# Designing a minibinder for a clostridial toxin: a residue-by-residue walk-through

The target is a toxin from Clostridia, and the site chosen on it poses a mixed chemical problem. Its strands present aromatic rings (Y94, Y97, F101) beside charges of both signs (R92, R95, E99). The neighboring loops and helices add R20, D23, F25, N27, N41, P42 and R43. A binder must cover the greasy surface while giving each nearby charge a suitable partner.

Target sequence: MPYQYVEDFLDECGKLIDARQVDPFTNNPETKATLNILGYNPRVMLQEIKELEPDTLYKGPVPDIDSKYLGNVWIFKKDIQGYVIYIKLKIRIYRHYRELFVMSFHIDRPRKN

The starting binder is a small helical protein of 68 residues. Its helix 2 runs along the strands with L15, R19 and K22, while helix 3 and the loop after it face the target's N41, P42 and R43.

Starting binder sequence: MNDFIADAIRKGMSLDEARELKSAFYEVVDQLSDAEYNEFVAAGGLQIATMEQMAKARKLLAEIRARR

Co-folded model of the target and the binder:
Amino acid sequence: MPYQYVEDFLDECGKLIDARQVDPFTNNPETKATLNILGYNPRVMLQEIKELEPDTLYKGPVPDIDSKYLGNVWIFKKDIQGYVIYIKLKIRIYRHYRELFVMSFHIDRPRKN
Amino acid sequence: MNDFIADAIRKGMSLDEARELKSAFYEVVDQLSDAEYNEFVAAGGLQIATMEQMAKARKLLAEIRARR
């Protein structure tokens, strides 16, 4: 069952998107540039995230050591319009509040090695 | 940037009040037509990292809806 935890994570992402408990972080310059290239607005970006399949998981869960919010980081890579899109997500937890944070939604960068 | 909840709490709003304000804001945004939404986003309407930015965004949202 290699995707049992990723399936639960993605299910929760979908519920949070439907509930409008999302920070799409479209001021991230790389995300903004990618949305412009794809011709996407943030609604379409969120629909792509709702449609993520478990087999697109690239890395995660990993701890987010730079945040005061509880929650792990999950990284996906998905083919969209001939690009590989790097999608980095976290569910922020603050007391009883939960929110999907779209940390990155951008064209993947090559590894320098 | 980005953390309206943290800014609102720092400025004296309760967590529940901040959540409800953000939820109510997005509820209205969800009612925009595609054309209205694209205009709102292009004008920076989703830039709501601070209480001041939220107030500006809500004013812009009201102006767009008033043209209906």
């Amino acid at each position: 069952m290699p995707y049992q935890y990723v399936e639960d994570f993605l299910d929760e992402c979908g519920k949070l998107i439907d509930a409008r408990q999302v920070d799409p972080f479209t001021n991230n310059p790389e995300t903004k540039a990618t949305l412009n290239i794809l011709g996407y607005n943030p609604r379409v970006m969120l629909q792509e995230i709702k449609e993520l399949e478990p087999d697109t998981l690239y890395k995660g869960p990993v701890p987010d050591i730079d945040s005061k919010y509880l929650g792990n980081v999950w990284i996906f890579k998905k083919d969209i319009q001939g690009y590989v899109i790097y999608i980095k997500l976290k569910i922020r937890i603050y007391r009883h509040y939960r929110e999907l944070f779209v940390m990155s939604f951008h064209i993947d960068r090559p590894r320098k090695n | 940037m980005n953390d309206f909840i943290a800014d609102a709490i720092r400025k004296g709003m309760s967590l529940d009040e901040a959540r409800e304000l953000k939820s109510a804001f997005y509820e209205v945004v969800d009612q925009l037509s595609d054309a209205e939404y694209n205009e709102f986003v292009a004008a920076g309407g989703l830039q709501i990292a601070t209480m001041e930015q939220m107030a500006k965004a809500r004013k812009l949202l009201a102006e767009i809806r008033a043209r209906r």

Both the structures and the binding outcomes described here were computed, and no experiment has yet tested them. Each variant was compared with the template, meaning the best design so far.

## 1. K22E and L32F

This variant combined K22E in helix 2 with L32F in the loop before helix 3, and its predicted binding was weaker than the template's. In the template, the binder's K22 formed a salt bridge with the target's E99, and L32 used its backbone to hydrogen-bond to R43. The variant's modelled placement was too uncertain to read new contacts. An acid at position 22 would probably repel E99, but the two changes were not separated. The starting design remained the template.

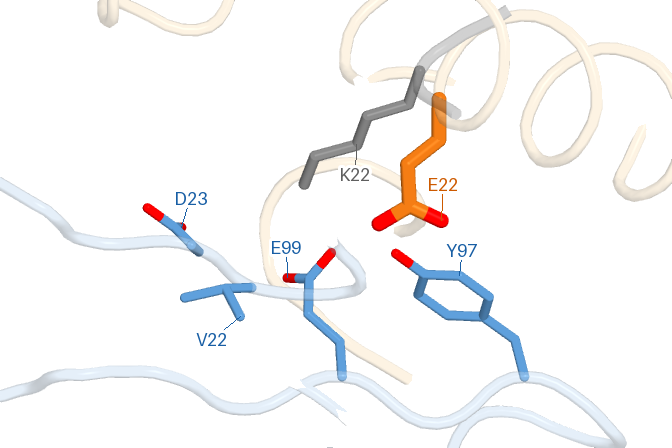
Close-up of K22E, laid onto the earlier design's pose, with the old side chain in gray, the new one in orange and target residues V22, D23, Y97 and E99 in blue. These views use one predicted model apiece and draw its polar contacts as dashes; the discussion ignores those that don't recur across predictions.

## 2. M1Q

M1Q changed the first residue of the binder's N-terminal loop, and the variant was predicted to bind more tightly than the template. M1 had only brushed the target's F25; Q1 lay near R92 and F101, again with slight contact. Elsewhere, the binder's N2 gained a hydrogen bond to D23 and I5 packed against Y94, while L32 lost its backbone bond to R43. A polar side chain may suit this charged edge better, though such light contacts explain little by themselves. M1Q was carried forward.

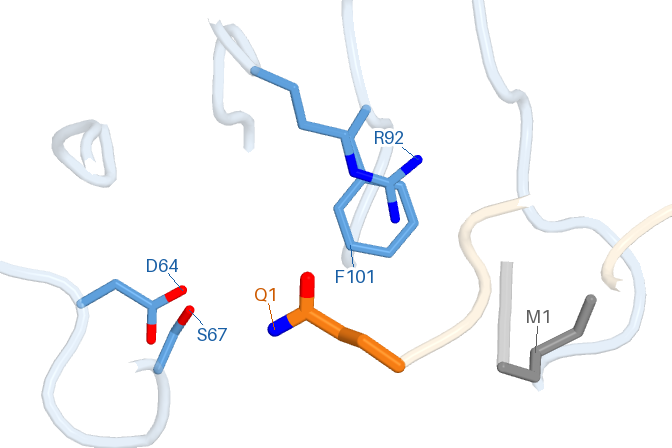
Close-up of M1Q, with the old binder laid onto the new pose and target residues D64, S67, R92 and F101 drawn.

## 3. N2P and S23L

Here N2P in the N-terminal loop was paired with S23L in helix 2, and predicted binding was stronger. P2 gave up the hydrogen bond N2 had made to the target's D23, but kept its packing on F25 and F101 and its backbone bond to R92. At position 23, serine had made no lasting contact, whereas leucine packed against Q21. Q1 also gained hydrogen bonds to D64 and R92, and the binder's D3 packed on Y94. The added nonpolar surface of L23 may have helped, but the credit cannot be divided. Both changes joined the template.

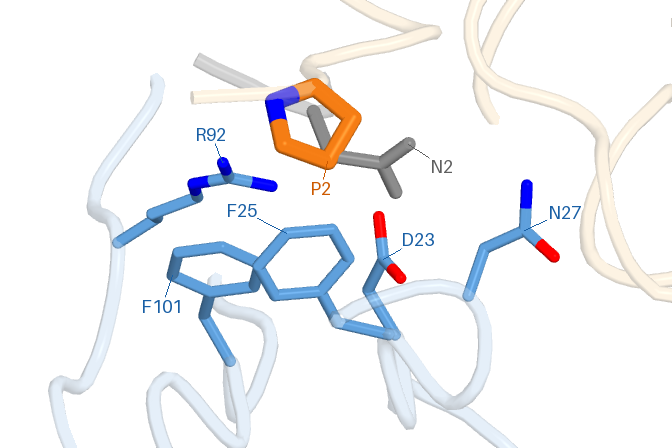
Close-up of N2P with target residues D23, F25, N27, R92 and F101.

## 4. K22F and Q47F

This variant placed phenylalanine at two positions, K22F in helix 2 and Q47F in the loop after helix 3. Predicted binding was much weaker. The template's K22 had salt bridges with the target's D23 and E99, and its Q47 both packed on N27 and hydrogen-bonded to it. No reliable arrangement emerged for the variant. Phenylalanine can supply neither the positive charge nor the side-chain hydrogen bond, which probably counted against the pair. The template stayed as it was.

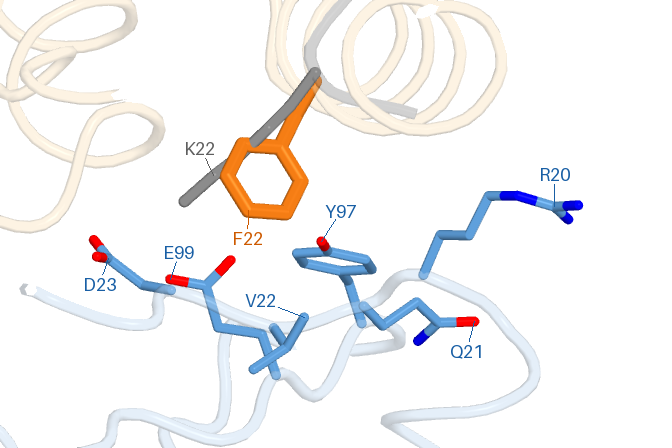
Close-up of K22F, laid onto the earlier design's pose, with target residues R20, Q21, V22, D23, Y97 and E99.

## 5. L15Y

L15Y, a single change in helix 2, was predicted to bind more weakly than the template. L15 had packed on the target's Y94, R95 and H96. Y15 kept the first two and added a hydrogen bond to the backbone of R95, but no longer packed on H96. Other losses included the bonds from the binder's Q1 to R92 and from D16 to H96, although L23, Y26 and D30 gained contacts. The bulkier, more polar tyrosine may fit less well here, and its new bond did not make up the difference. L15 was kept.

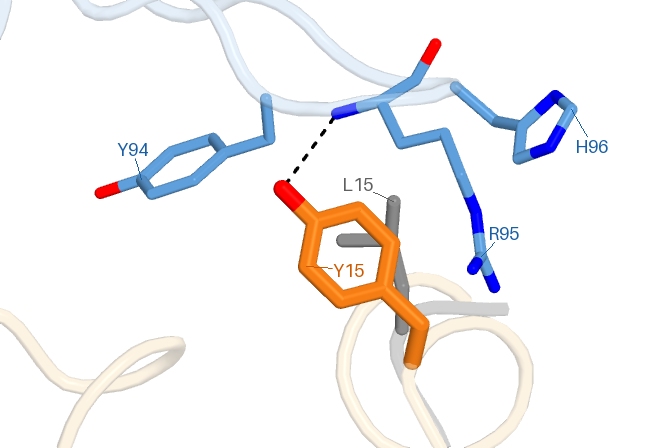
Close-up of L15Y with target residues Y94, R95 and H96.

## 6. Q1M and P2N

Two neighbors in the N-terminal loop changed together, Q1M and P2N, and predicted binding became much weaker. The template's Q1 had hydrogen-bonded to the target's D64 and R92 and packed on F101; M1 made only faint contact with S67 and R92. P2 had packed on F25 and F101 and bonded to R92 through its backbone, but N2 merely grazed R92. The binder's D3 and L15 lost packing too. Methionine cannot replace glutamine's side-chain hydrogen bonds, a likely part of the loss. Neither change was kept.

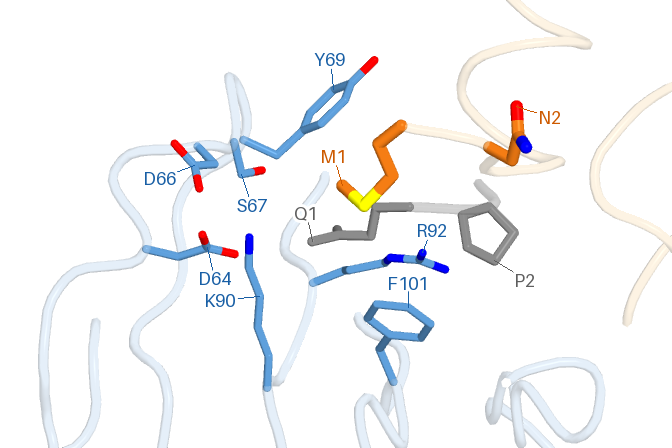
Close-up of Q1M and P2N with target residues D64, D66, S67, Y69, K90, R92 and F101.

## 7. Q1M

This variant tested Q1M alone, and its predicted binding was again much weaker than the template's. M1 packed well on the target's F25 and F101, but the hydrogen bonds from Q1 to D64 and R92 were gone. P2 no longer packed on F101, nor D3 on Y94, while the binder's D30 gained a backbone bond to R43. With no other change to blame, the result suggests that greasy contact at position 1 did not compensate for lost polar contact. Q1 stayed in the template.

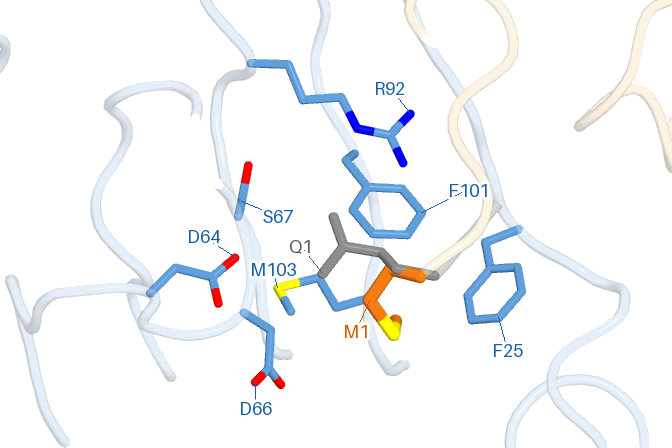
Close-up of Q1M with target residues F25, D64, D66, S67, R92, F101 and M103.

## 8. D30E and Y37F

D30E in helix 2 was combined with Y37F in helix 3, and the variant was predicted to bind far more weakly. The template's D30 packed on the target's R20 and formed a salt bridge with it. Its Y37 packed on N41, P42 and R43, with a side-chain hydrogen bond to the backbone of R43. The new pose was not dependable. Glutamate keeps the charge but is longer, while phenylalanine keeps the ring but loses the hydroxyl; either difference might matter. The template was unchanged.

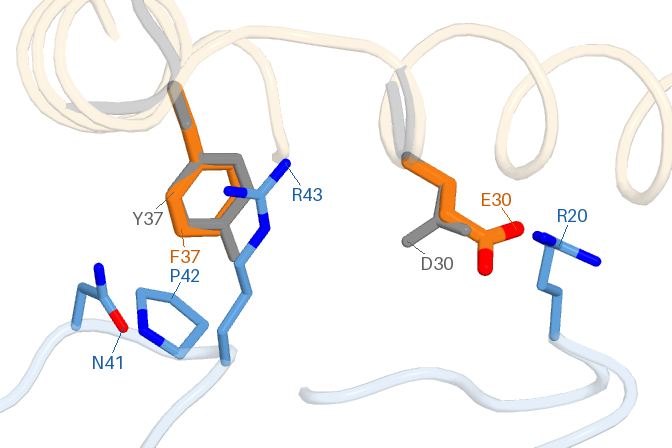
Close-up of Y37F and D30E, laid onto the earlier design's pose, with target residues R20, N41, P42 and R43.

## 9. L23Y and E27F

L23Y and E27F put two aromatic residues into helix 2, and predicted binding was weaker. The template's L23 had packed on the target's Q21; Y23 packed on R20 instead. E27 had lain close to R20 with little real contact, and F27 made no lasting contact at all. Removing an acid near R20 may have cost some favorable charge, but the contacts do not show which change did the harm. Both were dropped.

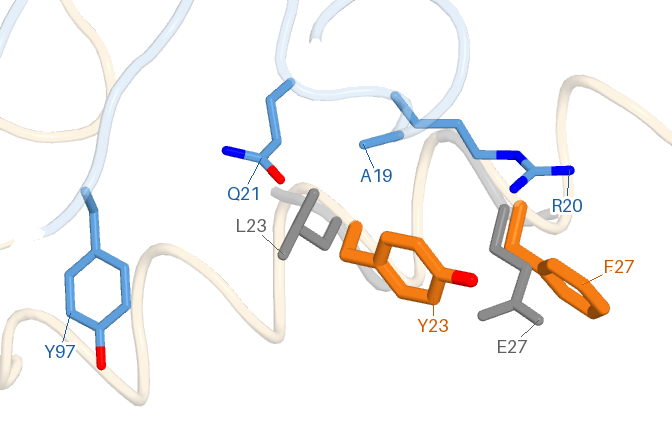
Close-up of L23Y and E27F with target residues A19, R20, Q21 and Y97.

## 10. R19P and E27P

This variant introduced two prolines into helix 2, R19P and E27P, and was predicted to bind much more weakly. The template's R19 packed on the target's Y97, while E27 made only marginal contact with R20. No trustworthy placement was found for the variant. Proline tends to break or bend a helix, so the damage probably reached beyond these two side chains to the whole surface that helix 2 presents. The earlier residues were retained.

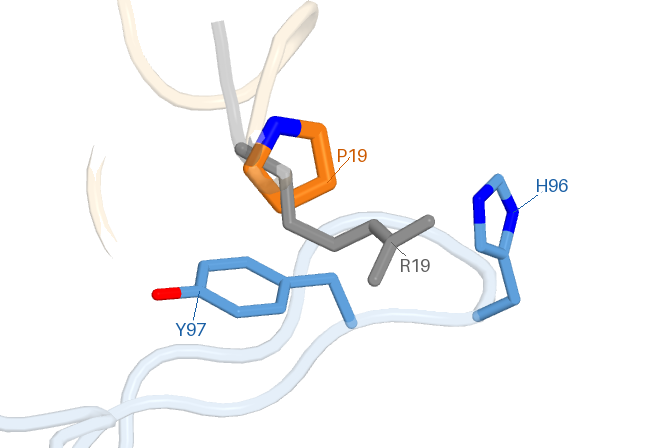
Close-up of R19P, laid onto the earlier design's pose, with target residues H96 and Y97.

## 11. Q1M and D3S

Q1M returned here with D3S, also in the N-terminal loop, and predicted binding was far weaker. M1 packed on the target's F25 and F101 but lost Q1's hydrogen bonds. The template's D3 had a salt bridge with R92, a hydrogen bond to Y94 and packing on both, despite sitting near the like-charged E99. S3 only skimmed R92 and E99. The uncharged serine could not replace that salt bridge, but Q1M alone had already been costly, so the share due to D3S is unknown. The template kept Q1 and D3.

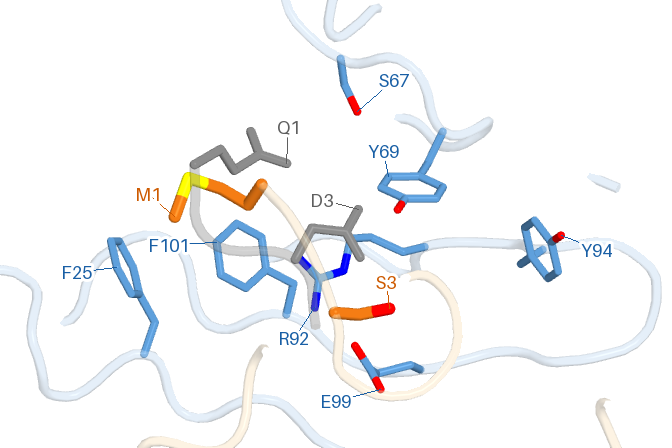
Close-up of Q1M and D3S with target residues F25, S67, Y69, R92, Y94, E99 and F101.

## 12. Q1R and E27K

Q1R in the N-terminal loop was joined by E27K in helix 2, and the variant was predicted to bind more weakly than the template. R1 formed a salt bridge with the target's D23 and packed on F25 and F101, but its positive charge also sat close to that of R92. K27 made no steady contact. The binder's P2, D3 and Q47 each lost a contact as well. Repulsion between R1 and R92 may have offset the new salt bridge. Neither change went forward.

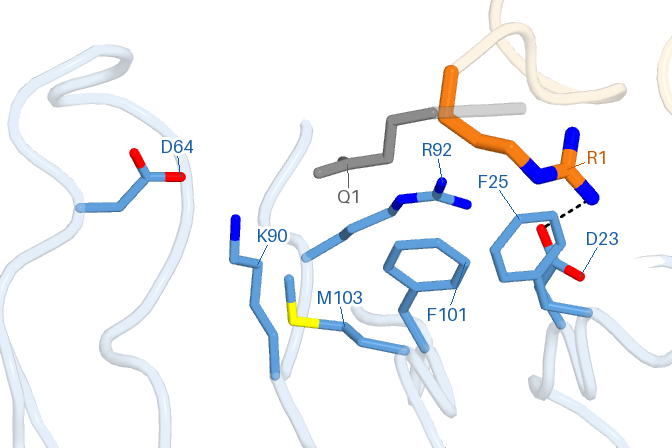
Close-up of Q1R with target residues D23, F25, D64, K90, R92, F101 and M103.

## 13. Q1F and D3E

Q1F and D3E altered the N-terminal loop again, and predicted binding was much weaker. The template's Q1 hydrogen-bonded to the target's D64 and R92, and its D3 held R92 by a salt bridge and Y94 by a hydrogen bond. The variant's pose was too unsure to say what replaced them. Phenylalanine lacks a polar group for Q1's bonds, a plausible cost; glutamate keeps D3's charge on a longer side chain. Their effects were not separated, and the template stood.

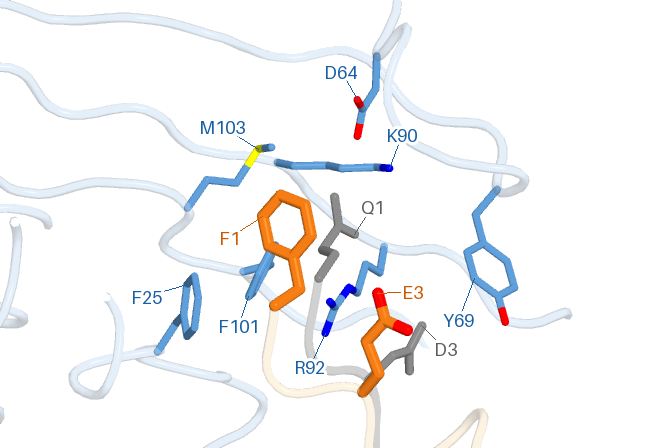
Close-up of Q1F and D3E, laid onto the earlier design's pose, with target residues F25, D64, Y69, K90, R92, F101 and M103.

## 14. L23W and Y37W

Tryptophan entered at two sites, L23W in helix 2 and Y37W in helix 3, and the variant was predicted to bind far more weakly. The template's L23 packed on the target's Q21, and Y37 on N41, P42 and R43. With the variant's position unresolved, no new contacts could be trusted. Tryptophan is larger than either original residue, so crowding is a reasonable suspicion at one or both sites. The template did not change.

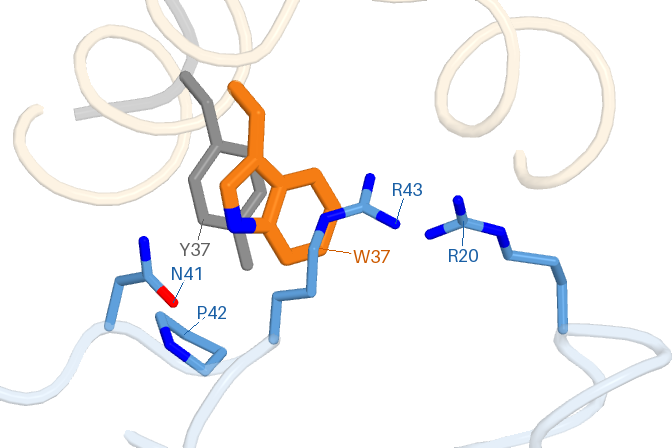
Close-up of Y37W with target residues R20, N41, P42 and R43.

## 15. R19K and Q47N

This variant made two conservative changes, R19K in helix 2 and Q47N in the loop after helix 3, and predicted binding was stronger. K19 packed on the target's Y97 as R19 had, and N47 kept both the packing on N27 and the hydrogen bond to it. Each replacement preserved the general chemistry of its predecessor. The binder's D3 also no longer sat close to the like-charged E99, which may have eased some repulsion, but the contacts scarcely explain the gain. Both changes entered the template.

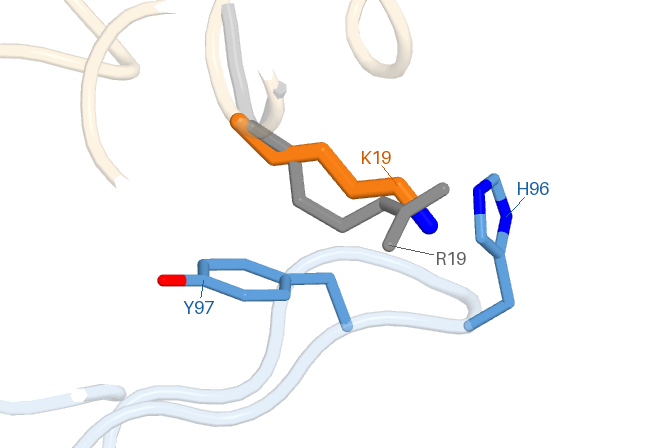
Close-up of R19K with target residues H96 and Y97.

## 16. Q1H and L23Q

Q1H in the N-terminal loop came with L23Q in helix 2, and predicted binding was much weaker. The updated template's Q1 hydrogen-bonded to the target's D64 and packed on Y69 and F101; H1 packed on F25 and F101 without that bond. Q23 touched Q21 only lightly, where L23 had packed. P2 lost its packing on F25 and F101, and the binder's K22 lost its salt bridge with D23. Swapping leucine for a polar residue probably weakened the packing at position 23, but the overall loss belongs to the pair. The template was kept.

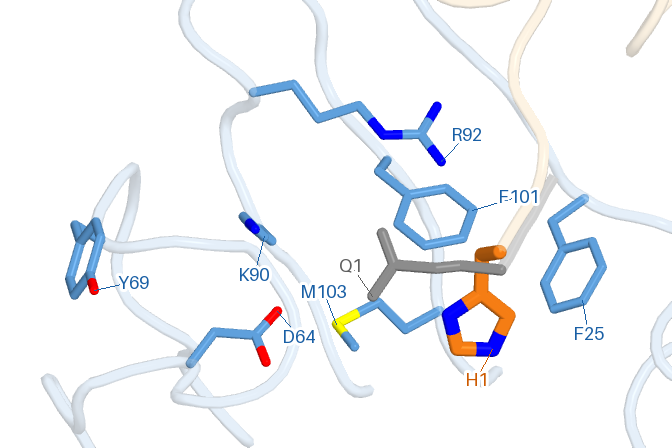
Close-up of Q1H with target residues F25, D64, Y69, K90, R92, F101 and M103.

## 17. L23F and Y37E

L23F in helix 2 was tried with Y37E in helix 3, and the variant was predicted to bind far more weakly. The template's L23 packed on the target's Q21, while Y37 packed on N41, P42 and R43. The model gave no clear view of the new interface. An acid near R43 might look attractive, but glutamate offers less nonpolar surface for P42, which may be why the charge did not rescue this pair. Both changes were set aside.

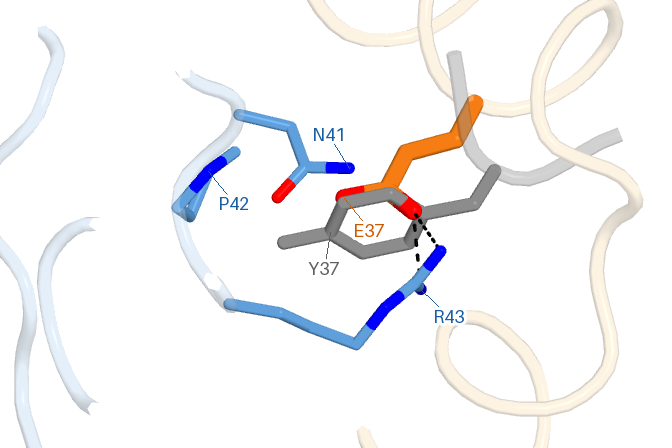
Close-up of Y37E with target residues N41, P42 and R43.

## 18. D16L and L32R

D16L in helix 2 was combined with L32R in the following loop, and predicted binding was much weaker. The template's D16 hydrogen-bonded to the target's H96, and L32 bonded to R43 through its backbone. The variant settled into no convincing pose. Leucine cannot make D16's side-chain bond, and an arginine at 32 would bring a second positive charge toward R43; either could have contributed. The template remained in place.

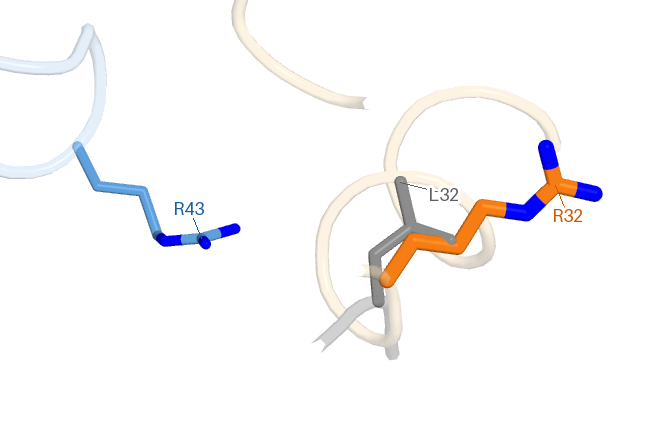
Close-up of L32R with target residue R43.

## 19. Y37L and M51P

Y37L in helix 3 was paired with M51P in helix 4, and the variant was predicted to bind more tightly than the template. L37 lost Y37's hydrogen bond to the backbone of the target's R43 but still packed on N41, P42 and R43. Position 51 made no lasting target contact before or after. Elsewhere, D3 gained a salt bridge with R92 and K22 packed on E99, while Q1 lost its bond to D64. Leucine's compact nonpolar side chain may suit P42, though M51P could have acted indirectly through the fold. Both changes were carried forward.

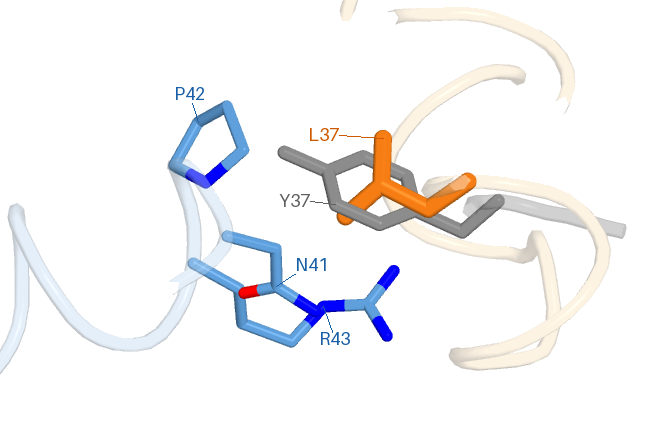
Close-up of Y37L with target residues N41, P42 and R43.

## The best design

This last variant was the best overall, with predicted binding far stronger than that of the starting design. It carries M1Q, N2P, R19K, S23L, Y37L, Q47N and M51P.

Final binder sequence: QPDFIADAIRKGMSLDEAKELKLAFYEVVDQLSDAELNEFVAAGGLNIATPEQMAKARKLLAEIRARR

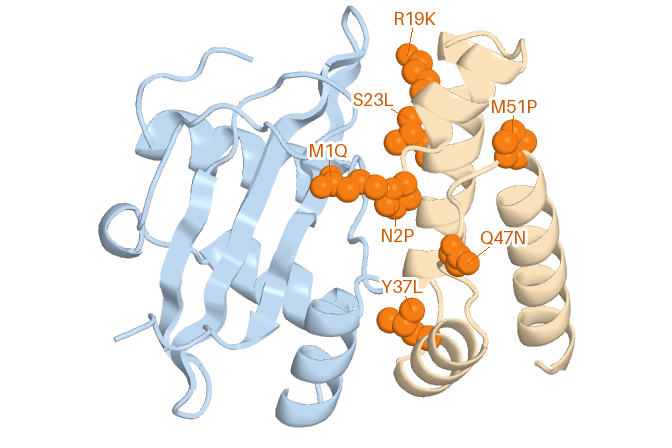
The whole final complex, with the target in pale blue, the binder in pale orange and the side chains that differ from the start shown as orange spheres.

## What this target wants from a binder

The predictions favor a polar but uncharged N-terminus, with glutamine at position 1. Methionine alone was costly there, and arginine, histidine and phenylalanine all appeared in weaker pairs. The final Q1 packs on the target's F101 without its earlier bond to D64, so that bond is not essential. Proline at 2 fits beside F25, and an acid at 3 can pair with R92; aspartate is the safer choice, though its replacements were never tested alone.

Along helix 2, the predictions favor leucine at 15 against Y94 and R95, a positive residue at 19 over Y97, and lysine at 22 between D23 and E99. Leucine at 23 packs on Q21; larger or more polar substitutes appeared only in losing pairs. Aspartate at 30 matches R20. Prolines within this helix are best avoided.

Around helix 3, a compact nonpolar residue at 37 suits N41, P42 and R43, and a small amide at 47 suits N27. The untested D34 pairs with R43, and V41 and L46 cover P42. At 32, bulky or positive side chains look risky, though both were tried only in pairs. Overall, the predictions favor matching the charges and keeping the nonpolar contacts compact; adding bulk or aromatic rings did not reliably help.